Engineer: The binder covers a mostly helical, arginine-rich surface of a RelE/ParE family toxin from a type II toxin-antitoxin system in Actinomycetes, along with part of its C-terminal loop.

Target: MAWDVQMTKEVRKWLRQLSPGDLRRAERRLDQLATNGPELSMPHARQLDKNLYELRFTASNVEQRVTYTFEPERRVITLTQFRKQRQRETRHVQRAREVARDWHRQRAHFEQRGGKDPLDDTTRWRPKP

Starting binder, a 63-residue minibinder: MILDFDEFIRQFPQGGSDNPIVARVRRRDPAALTAETLSNEELDVFEEEYERYVRTMRALLAQ

Folding the sequences together gives this model.
């Protein structure tokens, strides 16, 4: 059963900027995430923190990272994108933690009280062969 | 924003595709690549990849 992979505005904007070949590489990794969910592991995915992961691949000749978190109902939310840089990795991981925390807070608020659903601002990843 | 087919043919092979037909095209001079310079086998692959590319880009551009 496939996982529902949702792209935030940051991840969608980054994907739109890739060359066709690099976009195809990113597509393959996102398809792997949609197929495998939490089973996806090194070298393609690594856990960063409780319910926080990074998808790993090369695009534009540099190592790229897309962070993601899981929700109920087989949903995967991509959160941030960054280029791997030895001296900045801690900042990027801390930012991803904050974005994940804010996401889960906003989702819980929506489910309890209604109002704006943060999922209305995401785009489902669903490439068709 | 969405490349036309000839520009796609020139750019797509420069990525990391493992398809041997794409790899063969990658070795050629990009300036000489058009739909008219590809074999039928190459066209079949590139047309399929272009349709996928267009669908992906349309989804990424939609709000």
């Amino acid at each position: 059963m496939a996982w529902d992979v949702q792209m935030t505005k940051e991840v969608r904007k980054w994907l739109r900027q890739l060359s066709p070949g690099d976009l195809r590489r990113a597509e393959r990794r996102l398809d792997q995430l949609a197929t495998n969910g939490p089973e996806l592991s090194m070298p393609h995915a690594r856990q960063l923190d409780k319910n926080l992961y990074e998808l790993r691949f090369t695009a534009s000749n540099v190592e790229q990272r897309v962070t993601y978190t899981f929700e109920p109902e087989r949903r995967v939310i991509t959160l941030t994108q960054f280029r791997k840089q030895r001296q900045r990795e801690t900042r990027h991981v801390q930012r991803a933690r904050e974005v994940a925390r804010d996401w889960h807070r906003q989702r819980a608020h929506f489910e309890q009280r209604g109002g704006k659903d943060p999922l209305d601002d995401t785009t489902r990843w669903r490439p068709k062969p | 924003m969405i490349l036309d087919f000839d520009e796609f043919i020139r750019q797509f092979p420069q990525g990391g595709s493992d398809n041997p037909i794409v790899a063969r095209v990658r070795r050629r001079d990009p300036a000489a690549l058009t739909a008219e310079t590809l074999s039928n086998e190459e066209l079949d692959v590139f047309e399929e990849e272009y349709e996928r590319y267009v669908r992906t880009m349309r989804a990424l551009l939609a709000q």

How do they meet?

Analyst: The binder's first helix lies against target Pro20, while its third runs past target Arg24, Leu23 and Arg16. All structures and outcomes here are computed predictions, not measurements. Each round alters the template, meaning the best design so far.

Engineer: What does Q11S/A62F do?

Analyst: It is predicted to bind much more weakly. In the template, Gln11 of the first helix rests on target Pro20, and Ala62 in the tail grazes target Arg12. The variant has no reliable placement, so neither substitution can be singled out.

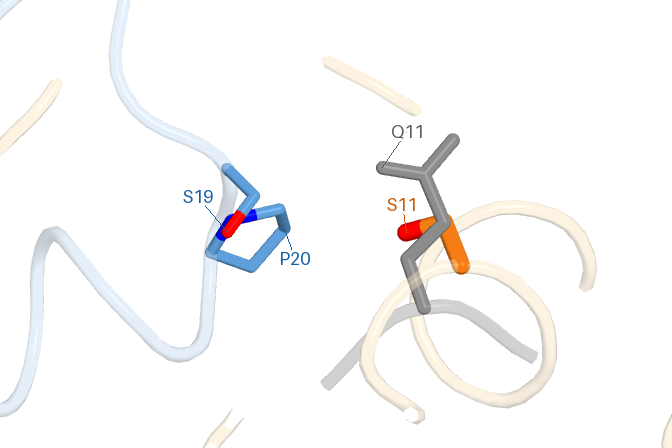
Q11S overlaid on the template's pose near target Ser19 and Pro20, with the old side chain gray, the new one orange and target residues blue. In every panel, a dashed line is a polar contact in that particular model; the text goes by what most predictions agree on, which may be fewer bonds.

Engineer: And G15M/Y53K?

Analyst: This pair is predicted to destabilize the complex greatly, and its pose is uncertain. Gly15 is a loop residue skimming target Gly21 and Asp22, while Tyr53 in the third helix covers target Pro20 and Leu23. Lysine may suit that nonpolar patch poorly, though methionine could also contribute.

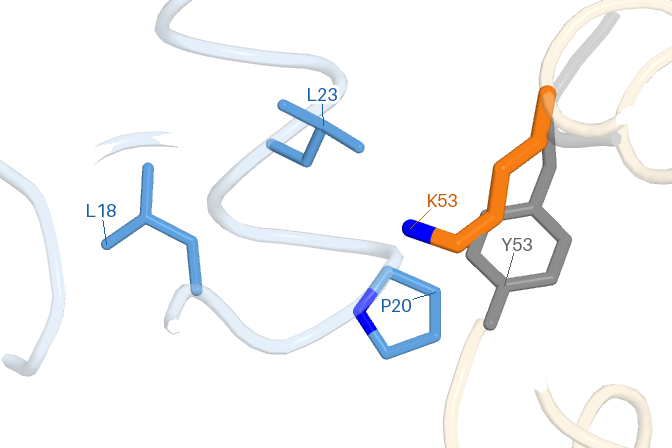
Y53K overlaid on the template's pose near target Leu18, Pro20 and Leu23.

Engineer: What about Q63D, at the C-terminus?

Analyst: It is predicted to bind more tightly and becomes the template. Glutamine only brushes target Arg12, whereas aspartate forms a salt bridge with it, which likely explains the gain.

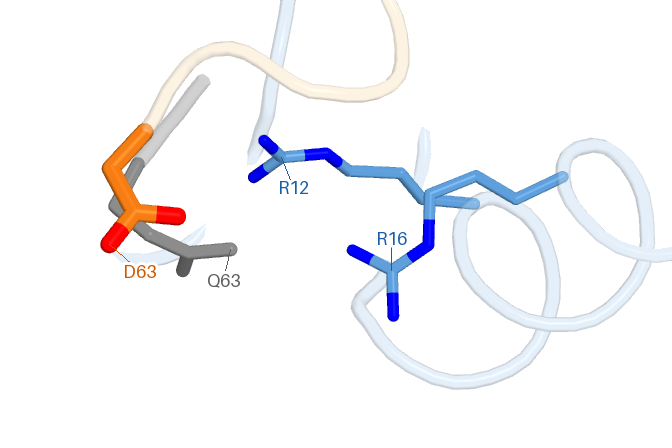
Q63D with target Arg12 and Arg16.

Engineer: How does Q11I fare?

Analyst: Weaker binding is predicted, so the template stays. Isoleucine still contacts target Pro20, but hydrogen bonds disappear from the binder's Gly15 backbone to target Arg25 and from Thr56 to target Glu27. The branched side chain may subtly alter how the binder sits.

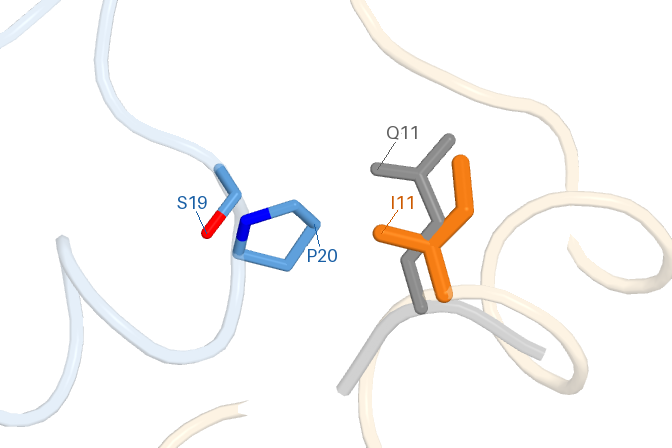
Q11I with target Ser19 and Pro20.

Engineer: What happens with E49Q, in the third helix?

Analyst: Predicted binding is about the same, and it is not kept. Glutamate's salt bridge to target Arg24 gives way to a glancing contact, suggesting that this charge pair contributes little overall.

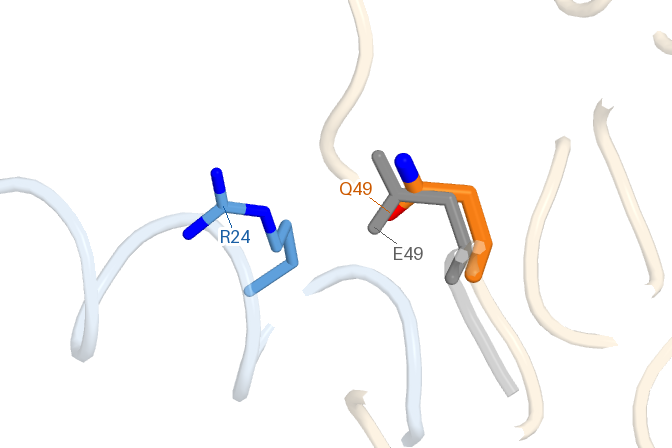
E49Q with target Arg24.

Engineer: And E49D/A62L?

Analyst: They are predicted to destabilize the complex and are dropped. The shorter Asp49 loses steady contact with target Arg24, while Leu62 keeps alanine's backbone hydrogen bond to target Arg12. Since glutamine loses the same salt bridge harmlessly, that loss alone seems an insufficient explanation.

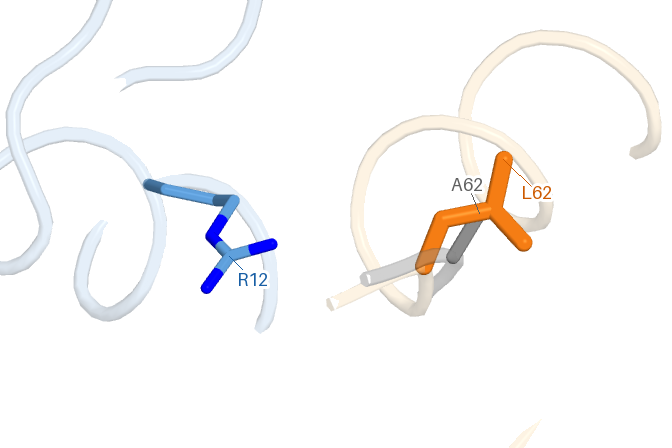
A62L with target Arg12.

Engineer: What comes of N19L/A59L?

Analyst: The pair is predicted to stabilize the complex and enters the template. Loop position 19 has no steady target contact either way. In the third helix, Ala59 touches target Pro127, whereas leucine lies against Trp125, and binder Leu60 gains a backbone hydrogen bond to target Arg16. Better nonpolar packing is plausible, but the substitutions are not tested separately.

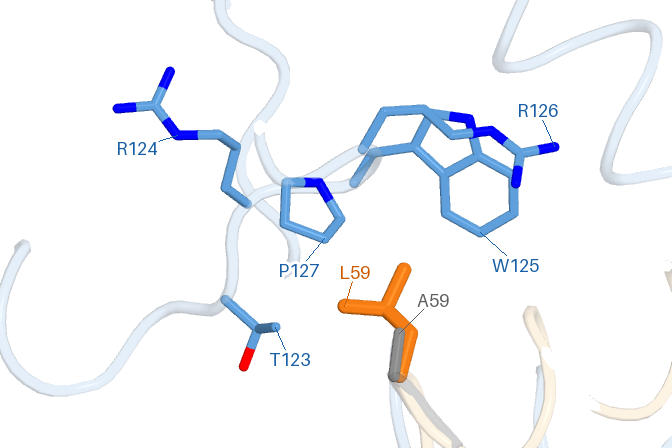
A59L with the target loop from Thr123 to Pro127.

Engineer: How about F8L, in the first helix?

Analyst: Predicted binding is far weaker, so phenylalanine stays. Its ring rests on target Pro20, but leucine makes no lasting contact. The binder shifts, with Leu3 and Gln11 leaving that proline and Phe12 leaving target Gly21. Despite new contacts elsewhere, the ring appears important for seating this helix.

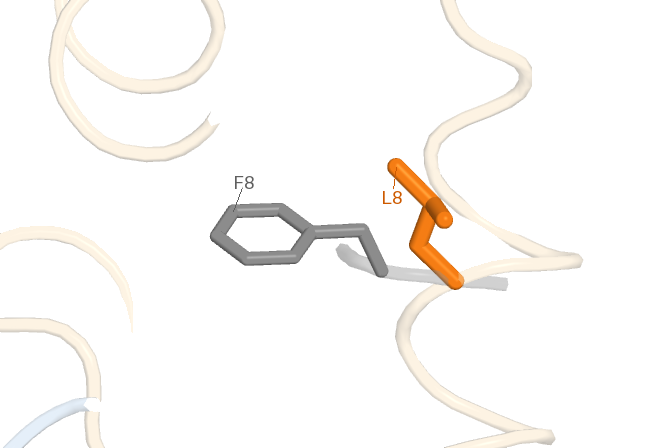
F8L with the old binder overlaid on the new pose, and no target residue near enough to draw.

Engineer: And L3M/A62S, near the two ends?

Analyst: The complex is predicted to be about as stable, and the template stands. Methionine replaces leucine against target Pro20, and serine preserves the hydrogen bond to target Arg12, which comes from the backbone and needs no particular side chain.

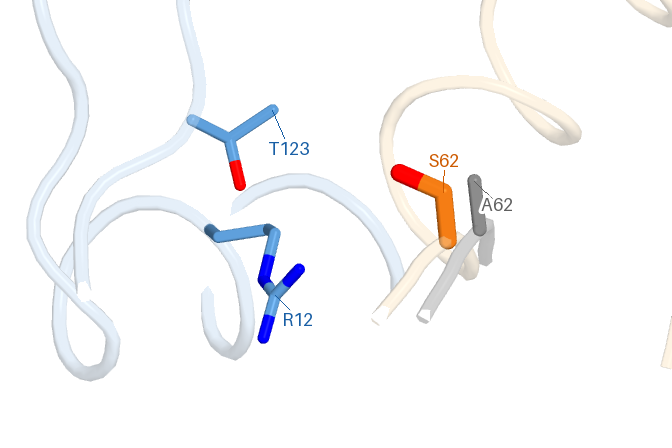
A62S with target Arg12 and Thr123.

Engineer: What does R52D/T56I do in the third helix?

Analyst: It is predicted to bind more tightly, and both substitutions carry forward. Arg52 sits near the target's similarly charged Arg24 and Arg126; aspartate removes that pairing and touches Lys128, though it lies near the acidic Glu27. Ile56 gives up threonine's hydrogen bond to Glu27 but still packs against it, Leu23 and Trp125.

Binder Arg55 also gains a salt bridge to Glu27 and a hydrogen bond to the Arg126 backbone. Less repulsion and a more hydrophobic contact may both help.

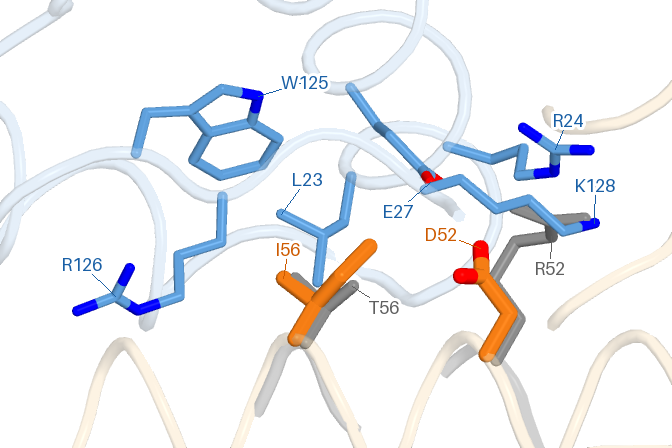
T56I and R52D with target Leu23, Arg24, Glu27, Trp125, Arg126 and Lys128.

Engineer: What about D52N/M57Y?

Analyst: Predicted affinity hardly moves, so neither is adopted. Asn52 turns the like-charge approach to target Glu27 into a hydrogen bond, and binder Glu48 pairs with target Lys128. However, Tyr57 keeps methionine's contact with target Arg16 without reaching Leu23, and Ala62 loses its backbone bond to target Arg12. Gains and losses may cancel.

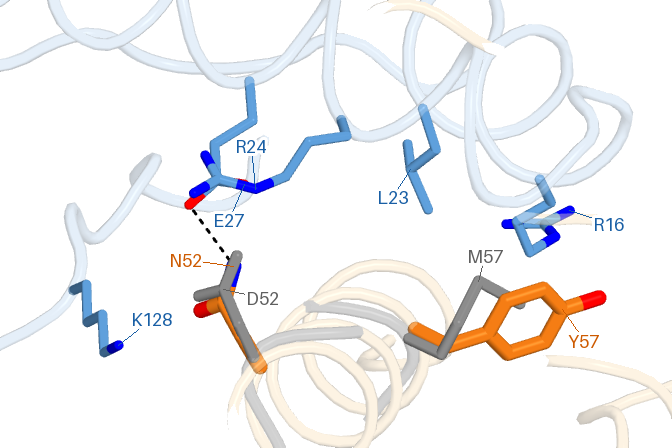
D52N and M57Y with target Arg16, Leu23, Arg24, Glu27 and Lys128.

Engineer: How does L59F turn out?

Analyst: It is predicted to destabilize the complex severely and is discarded. Leucine in this template lies along target Thr123, Trp125 and Arg126. Phenylalanine reaches Met7 and Arg124 but leaves Arg126, whose backbone loses its bond to binder Arg55. The ring may be too bulky to fit this loop in the same way.

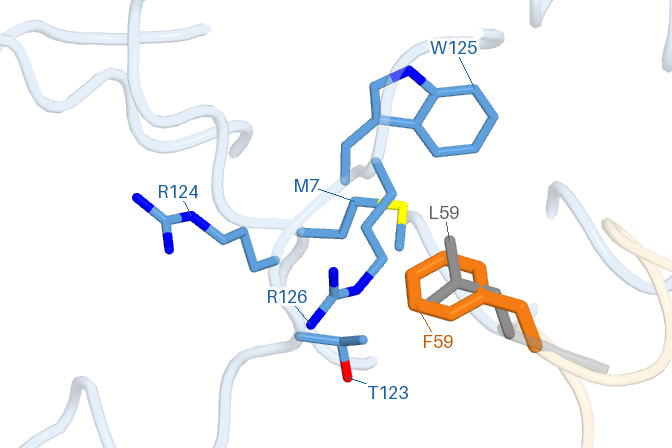
L59F with target Met7 and Thr123 through Arg126.

Engineer: And F12E/I56L?

Analyst: Much weaker binding is predicted, leaving the template unchanged. Phe12 in the first helix spans target Pro20, Gly21 and Arg24, while glutamate holds none of them. Leu56 retains isoleucine's partners, although binder Tyr53 loses target Leu23 and Arg55 loses its bond to Arg126. Removing the ring is the likelier cause, but is not isolated.

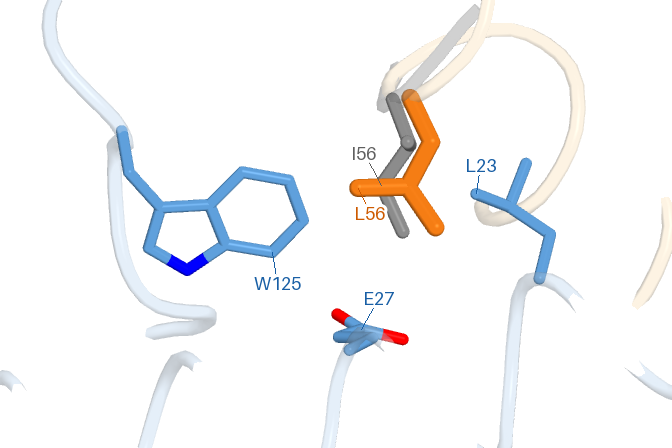
I56L with target Leu23, Glu27 and Trp125.

Engineer: What follows from M57V/L60D, in the third helix?

Analyst: This variant is predicted to bind far more weakly and is set aside, with no dependable pose. Met57 contacts target Arg16 and Leu23, and Leu60 nestles among Met7, Arg12, Leu15, Arg16 and Leu23. Burying a charge there is probably costly, though valine's shorter reach may matter too.

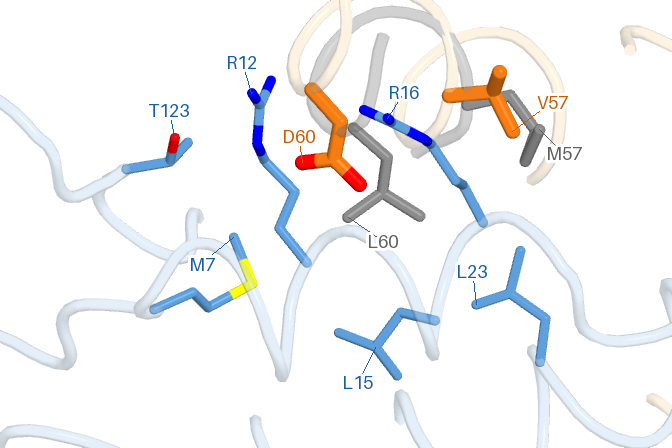
L60D and M57V overlaid on the template's pose near target Met7, Arg12, Leu15, Arg16, Leu23 and Thr123.

Engineer: How about G16Q, in the loop after the first helix?

Analyst: Predicted stability is essentially unchanged, so it is not retained. Glycine skims target Gly21 and Arg25, while glutamine lies against Arg25 and hydrogen-bonds to it. An exposed polar contact may gain little over contact with water.

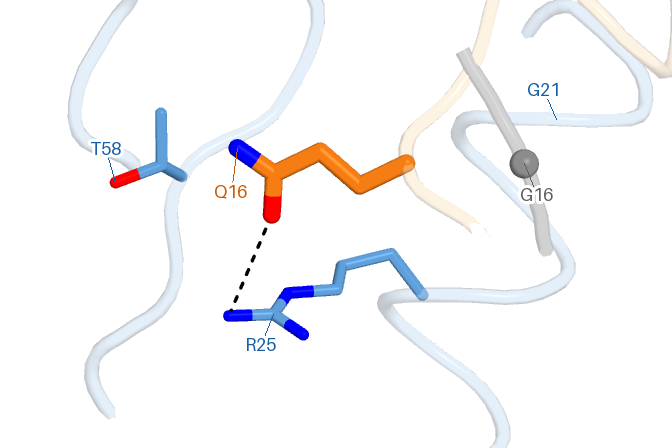
G16Q with target Gly21, Arg25 and Thr58.

Engineer: And F8Y/E49Y?

Analyst: Together they are predicted to destabilize the complex sharply and are rejected. Tyr8 still meets target Pro20, but binder Tyr53 loses it. Tyr49 trades the salt bridge with target Arg24 for packing, and binder Asp52 pairs with target Lys128. These changes do not clearly explain so large a loss.

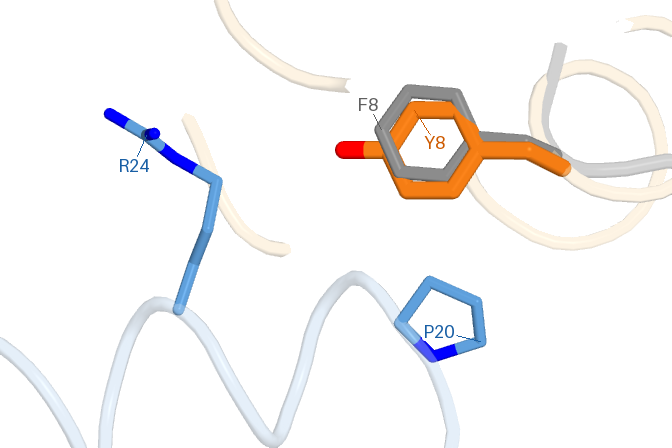
F8Y with target Pro20 and Arg24.

Engineer: What does G16I/N40P do?

Analyst: It is predicted to bind more tightly and becomes the template. Where glycine makes only light contact, Ile16 packs against target Gly21 and Arg24. That arginine also gains a salt bridge from binder Asp18 and packing from Leu19 and Glu49. Position 40, in the third helix, stays off the interface. Enclosing Arg24 may help, but proline could contribute by stiffening the binder.

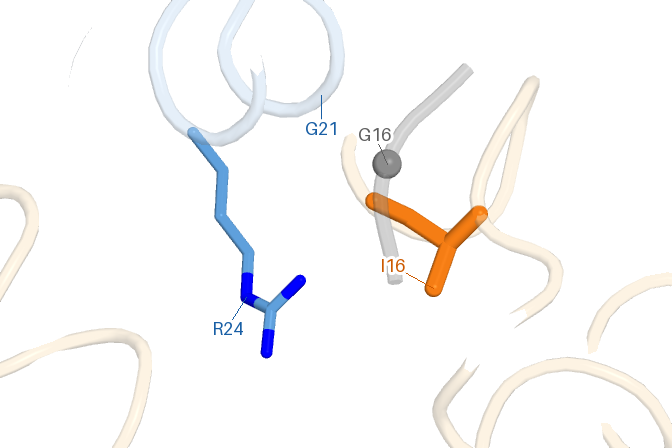
G16I with target Gly21 and Arg24.

Engineer: Which design is best overall?

Analyst: That one, carrying G16I/N19L/N40P/R52D/T56I/A59L/Q63D. It is predicted to bind much more tightly than the starting design, with a confidently modelled interface.

Final binder: MILDFDEFIRQFPQGISDLPIVARVRRRDPAALTAETLSPEELDVFEEEYEDYVRIMRLLLAD

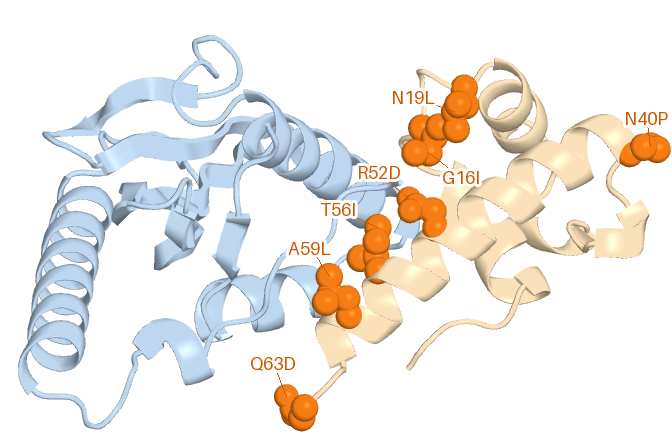
The whole final complex, with the target pale blue, the binder pale orange and side chains that differ from the start as orange spheres.

Engineer: What does this target want from a binder?

Analyst: The predictions favor nonpolar packing bordered by complementary charges. Binder Phe8, Phe12 and Tyr53 put rings around target Pro20, with Gln11 alongside. Ile56, Met57 and Leu60 cover target Leu23, and Leu59 fits against Trp125. At the edges, Asp63 pairs with target Arg12, Arg55 with Glu27, and Asp18 with Arg24, which Ile16 and Leu19 also cover. Position 52 accepts aspartate or asparagine in the variants tried, and position 49 glutamate or glutamine.

The clearest things to avoid are leucine at binder position 8, isoleucine at 11 and phenylalanine at 59. Charges at 12, 53 or 60 also look unfavorable, though that evidence comes only from paired substitutions.